# Side-chain swaps in a nanobody against a GCN5 N-acetyltransferase

The starting design is a 116-residue nanobody modelled against the GCN5 N-acetyltransferase of Paeniclostridium sordellii.

Target: MESLFSCFDKFNAGNYIIRHINENDYEDIYSIYGDAEVMKYDIGNLLKSLDEAKNSIETIHRGILNKWFIRWAIIDKYTYEFIGTIAFHHFEFDKHKVQIGYNLKKSYWRRGIMSDVLKLTIDYLQSNSLLETIEASIDDENVASVKLVEKLGFKLSNRENNKLIFTKKLI

Starting binder: EVQLVESGGGLVQAGGSLRLFCAASGFTLSDYDMAWLRQAPGKRREWVALINWRGDTNYADSVKDRFTISRDNAKNTVSLQMNSLKPEDTAIYFCARVNGSIFPLWGQGTQVTVSS

Numbering is sequential along each chain, with no antibody scheme. The binder's CDR2 loop lies over target W68 and reaches target H90 and E92, while CDR1 meets target F69 and H90. CDR3 sets I102 and F103 among target Y33, L47, S56, I60 and R71. All structures and binding effects here are computed, not measured. Each candidate is compared with its parent, the best design so far.

1. What happens to affinity with D33S, which shortens a CDR1 residue resting on target F69? Predicted affinity falls, and the parent stays. Serine only grazes that ring, and binder R54 loses its salt bridge to target D94, so aspartate may help seat the neighbouring loop.

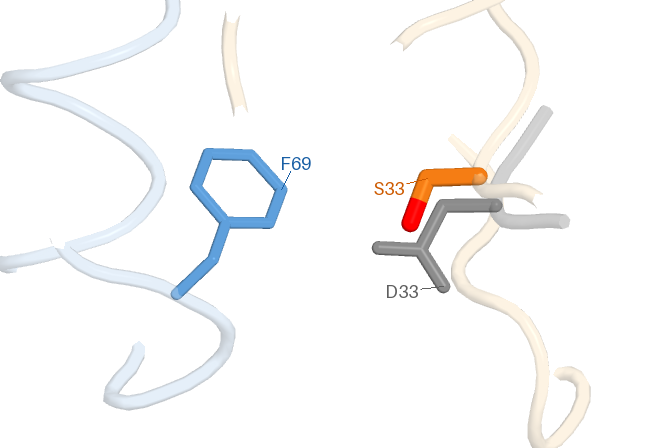
D33S beside target F69, with the old side chain gray, the new one orange and target residues blue. Only one of the repeated predictions is pictured each time, with dashes for its possible hydrogen bonds; the text counts only contacts that most of the models share.

2. Does P104G, at a CDR3 proline that just brushes target N45, damage the interface? No, it is predicted to benefit binding, and this candidate becomes the parent. The glycine backbone hydrogen-bonds to target K48, and binder N99 gains contacts with target D42 and N45. Removing the rigid ring probably lets the loop settle closer.

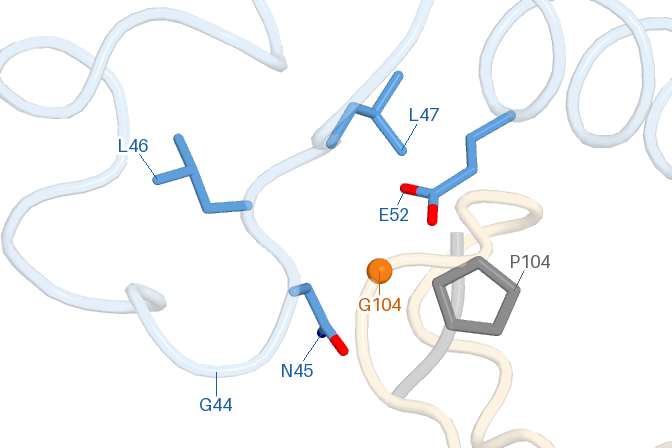
P104G with target G44, N45, L46, L47 and E52.

3. Binder D33 rests on target F69, N58 meets target N66 and W68, and G104 bonds to target K48. What's the verdict on D33A+N58L+G104H? Unfavourable, with much weaker predicted binding. Histidine reaches target M39 and D42, but alanine has no stable contact and leucine gives up the hydrogen bond to target N66. These losses may outweigh the gain, though no single swap can be blamed.

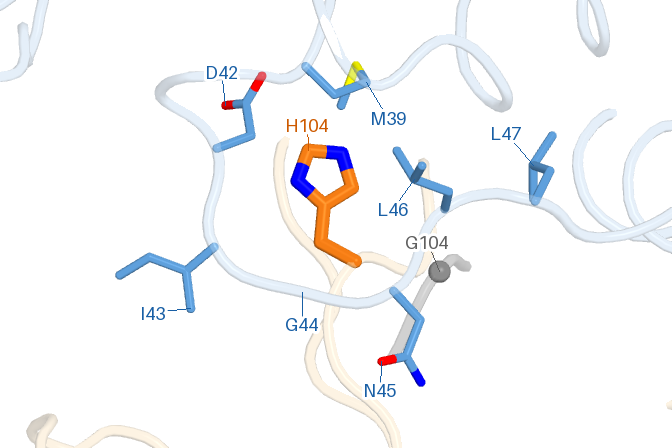
G104H with target M39, D42, G44 and N45.

4. How does affinity respond to W53Q, where the CDR2 tryptophan lies against target H90 and E92? Predicted affinity falls sharply. Glutamine hydrogen-bonds to target H90 but leaves target E92, and binder D31 loses its backbone bond to that histidine. The broad ring seems to give support that a small amide cannot.

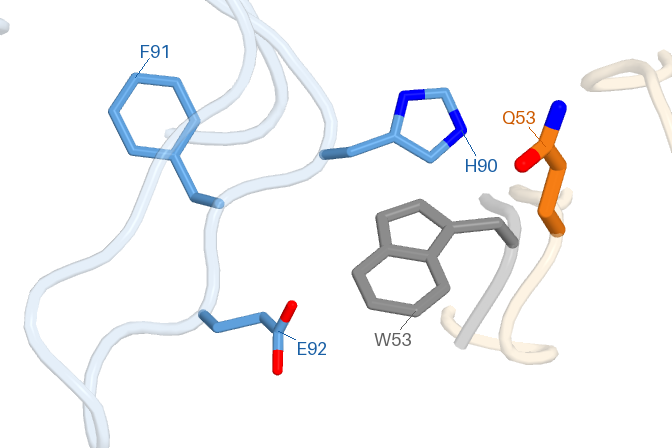
W53Q with target H90, F91 and E92.

5. Does T57L, at a CDR2 residue on the fringe of target W68, harm the interface? Yes, binding is expected to suffer. Leucine stays just as peripheral, while binder N58 no longer packs against target N66. The contacts offer little explanation beyond a possible disturbance of the loop.

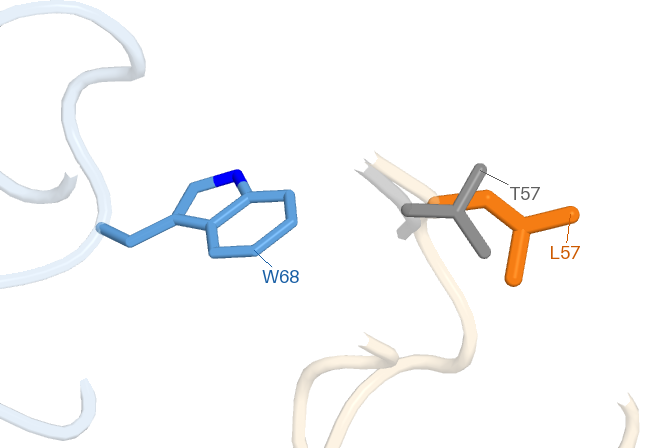
T57L beside target W68.

6. Binder F103 leans on target N55 and T59, with a backbone hydrogen bond to target S56. What's the verdict on F103I? Favourable: predicted binding improves greatly, making this the parent. Isoleucine keeps the contacts with target S56 and T59, and binder V98 now meets that threonine too, although G104 loses its bond to target K48. The smaller, branched side chain may fit this helix more snugly.

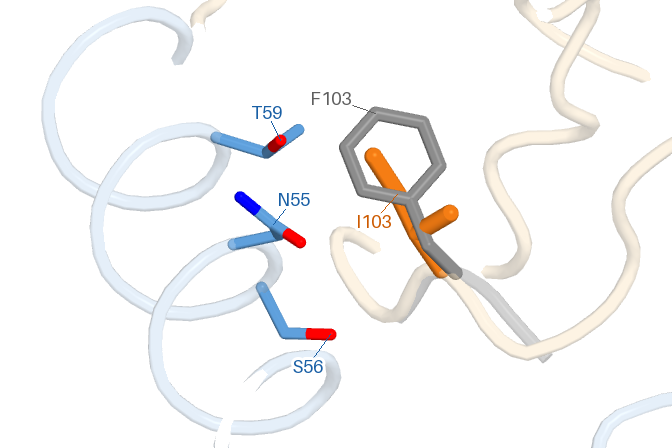
F103I with target N55, S56 and T59.

7. What happens to affinity when I102E replaces a side chain nestled against target Y33, L47 and R71? Computed affinity drops steeply. Glutamate forms a salt bridge with target R71 but loses the tyrosine and leucine contacts. The ion pair probably cannot repay the cost of putting a charge in a largely hydrophobic spot.

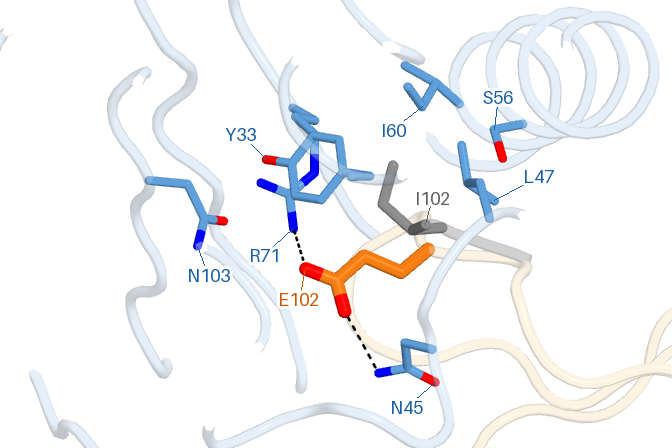
I102E among target residues including Y33, L47, I60 and R71.

8. Does N99P, at a CDR3 residue lying against target N45, damage the interface? Yes, predicted binding suffers badly. Proline still touches target N45 and binder G104 regains its bond to target K48, but V98 comes off target T59. Proline may strain the loop in this parent's sequence, which contacts alone cannot establish.

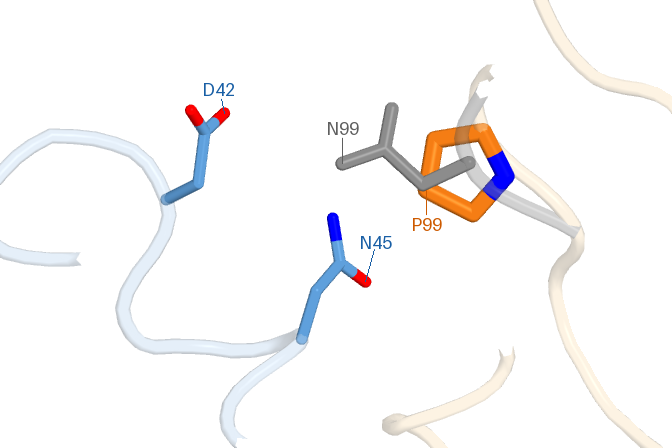
N99P with target D42 and N45.

9. Binder N99 touches target N45, the G100 backbone bonds to target R71, and G104 skims the target loop from G44 to K48. How does N99L+G100A+G104R fare? Unfavourably, with weaker modelled binding. Arginine forms a salt bridge with target D42 and alanine reaches target H89, but leucine makes little contact. Binder R97 also loses its bond to target N45, and I103 its packing against target T59, so the new contacts may displace more useful ones.

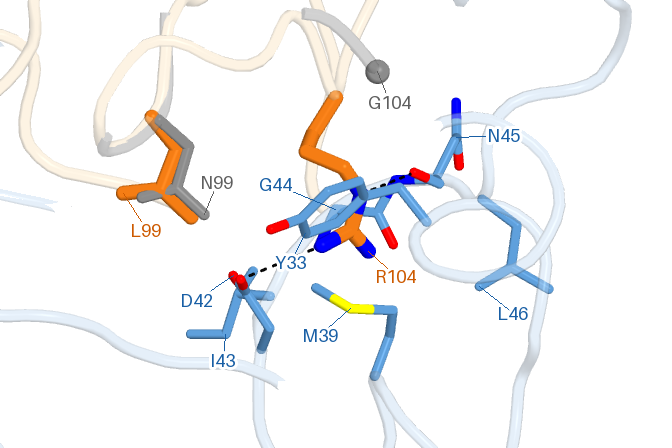
G104R and N99L with target residues including M39, D42 and N45.

10. Binder N52 rests on target W68, I103 meets target S56 and T59, and L105 grazes target G44 and N45. Where does affinity go with N52K+I103V+L105R? It is predicted to fall sharply. Valine keeps the isoleucine's contacts, but lysine scarcely reaches target W68, and arginine bonds to the backbone of target G44 while sitting near target K48. Lost packing and repulsion between positive charges could both contribute.

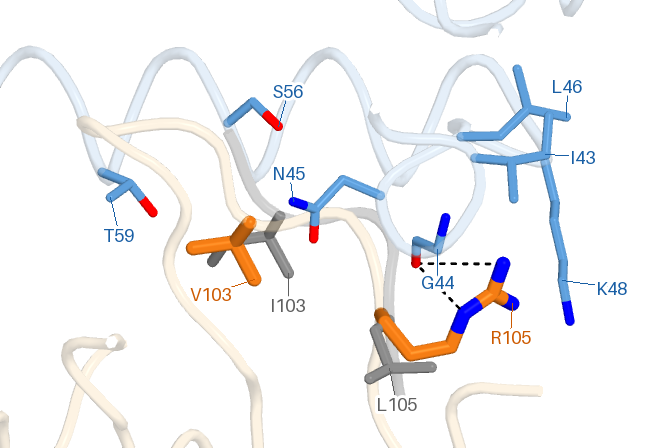
I103V and L105R with target residues including G44, K48, S56 and T59.

11. Binder S101 contacts target I60 and F69 and hydrogen-bonds to target R71. Does S101T hurt the interface? No, predicted binding holds about level, and the parent stays. Threonine keeps the bond and packs against target F69 and R71, suggesting that its hydroxyl does the same job.

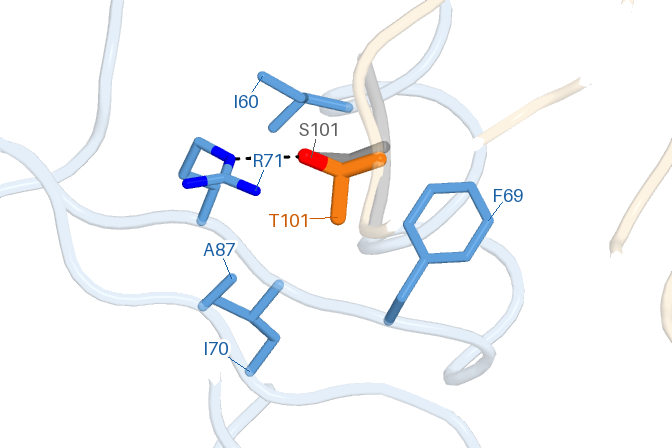
S101T with target residues including I60, F69 and R71.

12. Binder N58 meets target N66 and W68, N99 touches target N45, and S101 contacts target I60, F69 and R71. What's the verdict on N58D+N99P+S101G? Favourable: computed binding improves, and all three swaps pass into the parent. Aspartate keeps the old contacts and adds a salt bridge to target R62. The proline and glycine backbones bond to target R71 and T59 respectively, and binder R97 pairs with target D42. Since N99P alone is strongly unfavourable, the nearby glycine may accommodate it, or the other gains may outweigh its cost.

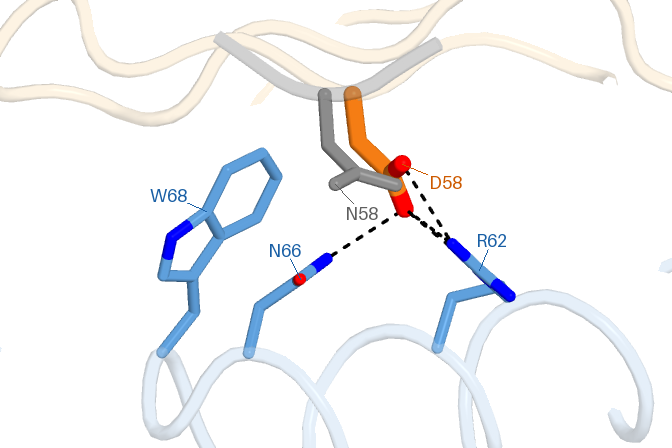
N58D with target R62, N66 and W68.

13. Binder G101 bonds through its backbone to target T59, I103 to target S56, and G104 to target N45 and K48. What happens to affinity when G101S+I103F+G104P restores their starting residues? Predicted affinity falls. The binder shifts its pose, with serine on target H89, proline on target L47 and phenylalanine in the patch around target Y33 and I60. That packing apparently fails to offset the lost backbone bonds and the broken salt bridge from binder R97 to target D42.

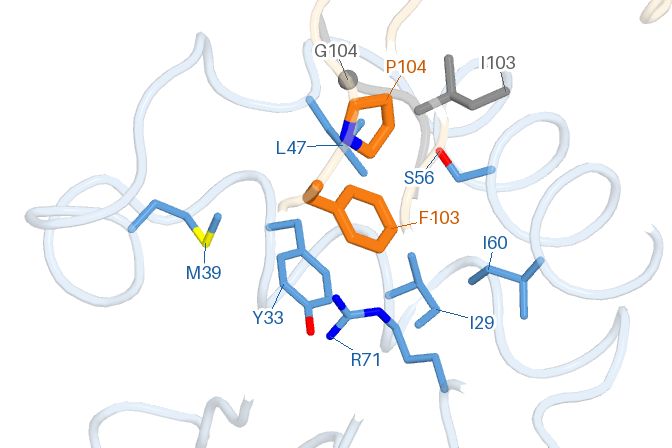
I103F and G104P near target Y33, L47, S56 and I60, with the old binder laid onto the new pose.

14. Binder D33 lies on target F69, N52 lies on target W68, and the G100 backbone bonds to target R71. Does D33I+N52F+G100D damage the interface? Yes, binding is expected to suffer greatly. Both hydrophobic replacements keep their aromatic partners and aspartate pairs with target R71, but binder L37 and R45 lose hold of target N55. Added bulk may unseat the framework, though the swaps' effects cannot be separated.

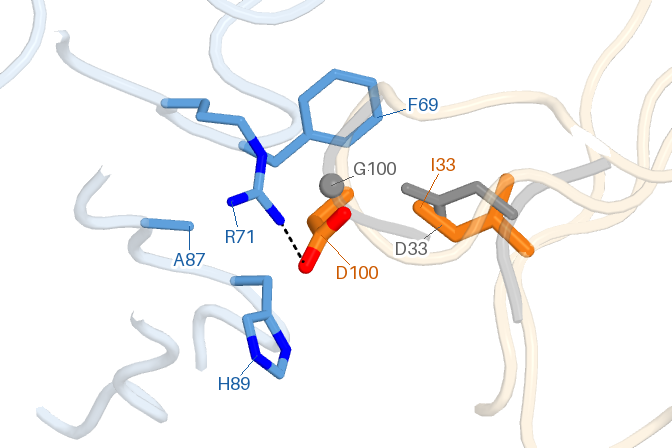
G100D and D33I with target F69, R71, A87 and H89.

15. The backbone of binder D31 bonds to target H90, N52 touches target W68, and P99 meets target N45 and R71. How does D31R+N52S+P99D come out? Neutral: predicted binding is about unchanged, and the parent stays. Serine keeps the tryptophan contact, arginine adds a salt bridge to target E160, and aspartate sits near negatively charged target D42. Attraction and repulsion may roughly cancel.

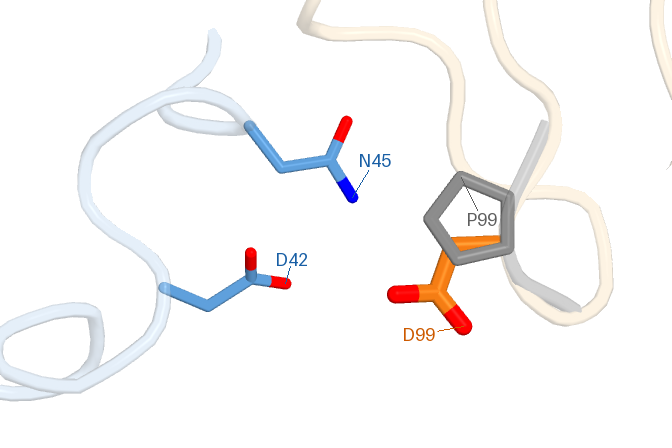
P99D with target D42 and N45.

16. Binder Y59 brushes target R62, G101 bonds to target T59, and I103 meets target S56 and T59. What does Y59L+G101D+I103L do to affinity? Modelled affinity drops steeply. L59 stays peripheral, L103 adds contact with target N55, and aspartate pairs with target R71. However, binder R97 loses its salt bridge to target D42, and I102 and G104 lose backbone bonds to target N45, suggesting a costly rearrangement of CDR3.

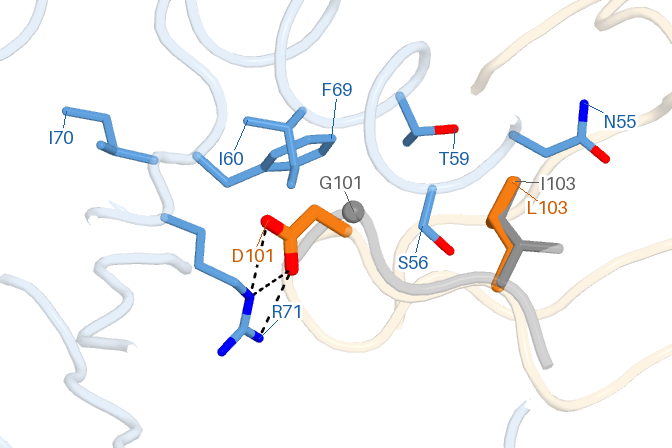
I103L and G101D with target residues including N55, S56, T59, F69 and R71.

The best design overall is candidate 12, which carries N58D+N99P+S101G+F103I+P104G relative to the start. It is predicted to bind far better than the starting design, and its interface is modelled with confidence.

Final binder: EVQLVESGGGLVQAGGSLRLFCAASGFTLSDYDMAWLRQAPGKRREWVALINWRGDTDYADSVKDRFTISRDNAKNTVSLQMNSLKPEDTAIYFCARVPGGIIGLWGQGTQVTVSS

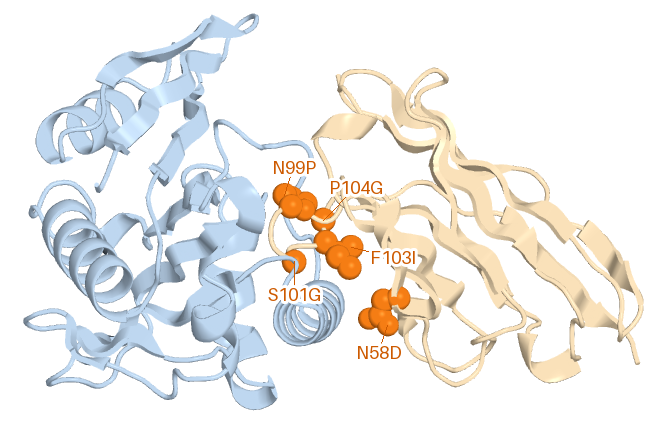
The final complex, with the target pale blue, the binder pale orange and side chains that differ from the start as orange spheres.

Against this target, the predictions favour a binder with aromatic W53 on target H90 and E92, D33 on target F69, and a small polar residue at position 52 beside target W68. Binder D58 appears to suit target R62 and N66, though it is never tested alone. In CDR3 they favour hydrophobic I102 against target Y33 and L47, branched I103 against target T59, and glycine at 104. Binder P99, G100 and G101 supply backbone hydrogen bonds, with the proline favoured only in combination.

The predictions argue against shrinking binder D33 or W53, putting leucine at 57, or introducing P99 alone. They also discourage acidic side chains at binder positions 100 to 102: each forms a salt bridge with target R71, yet every candidate carrying one has much weaker predicted binding, although only I102E is tested in isolation.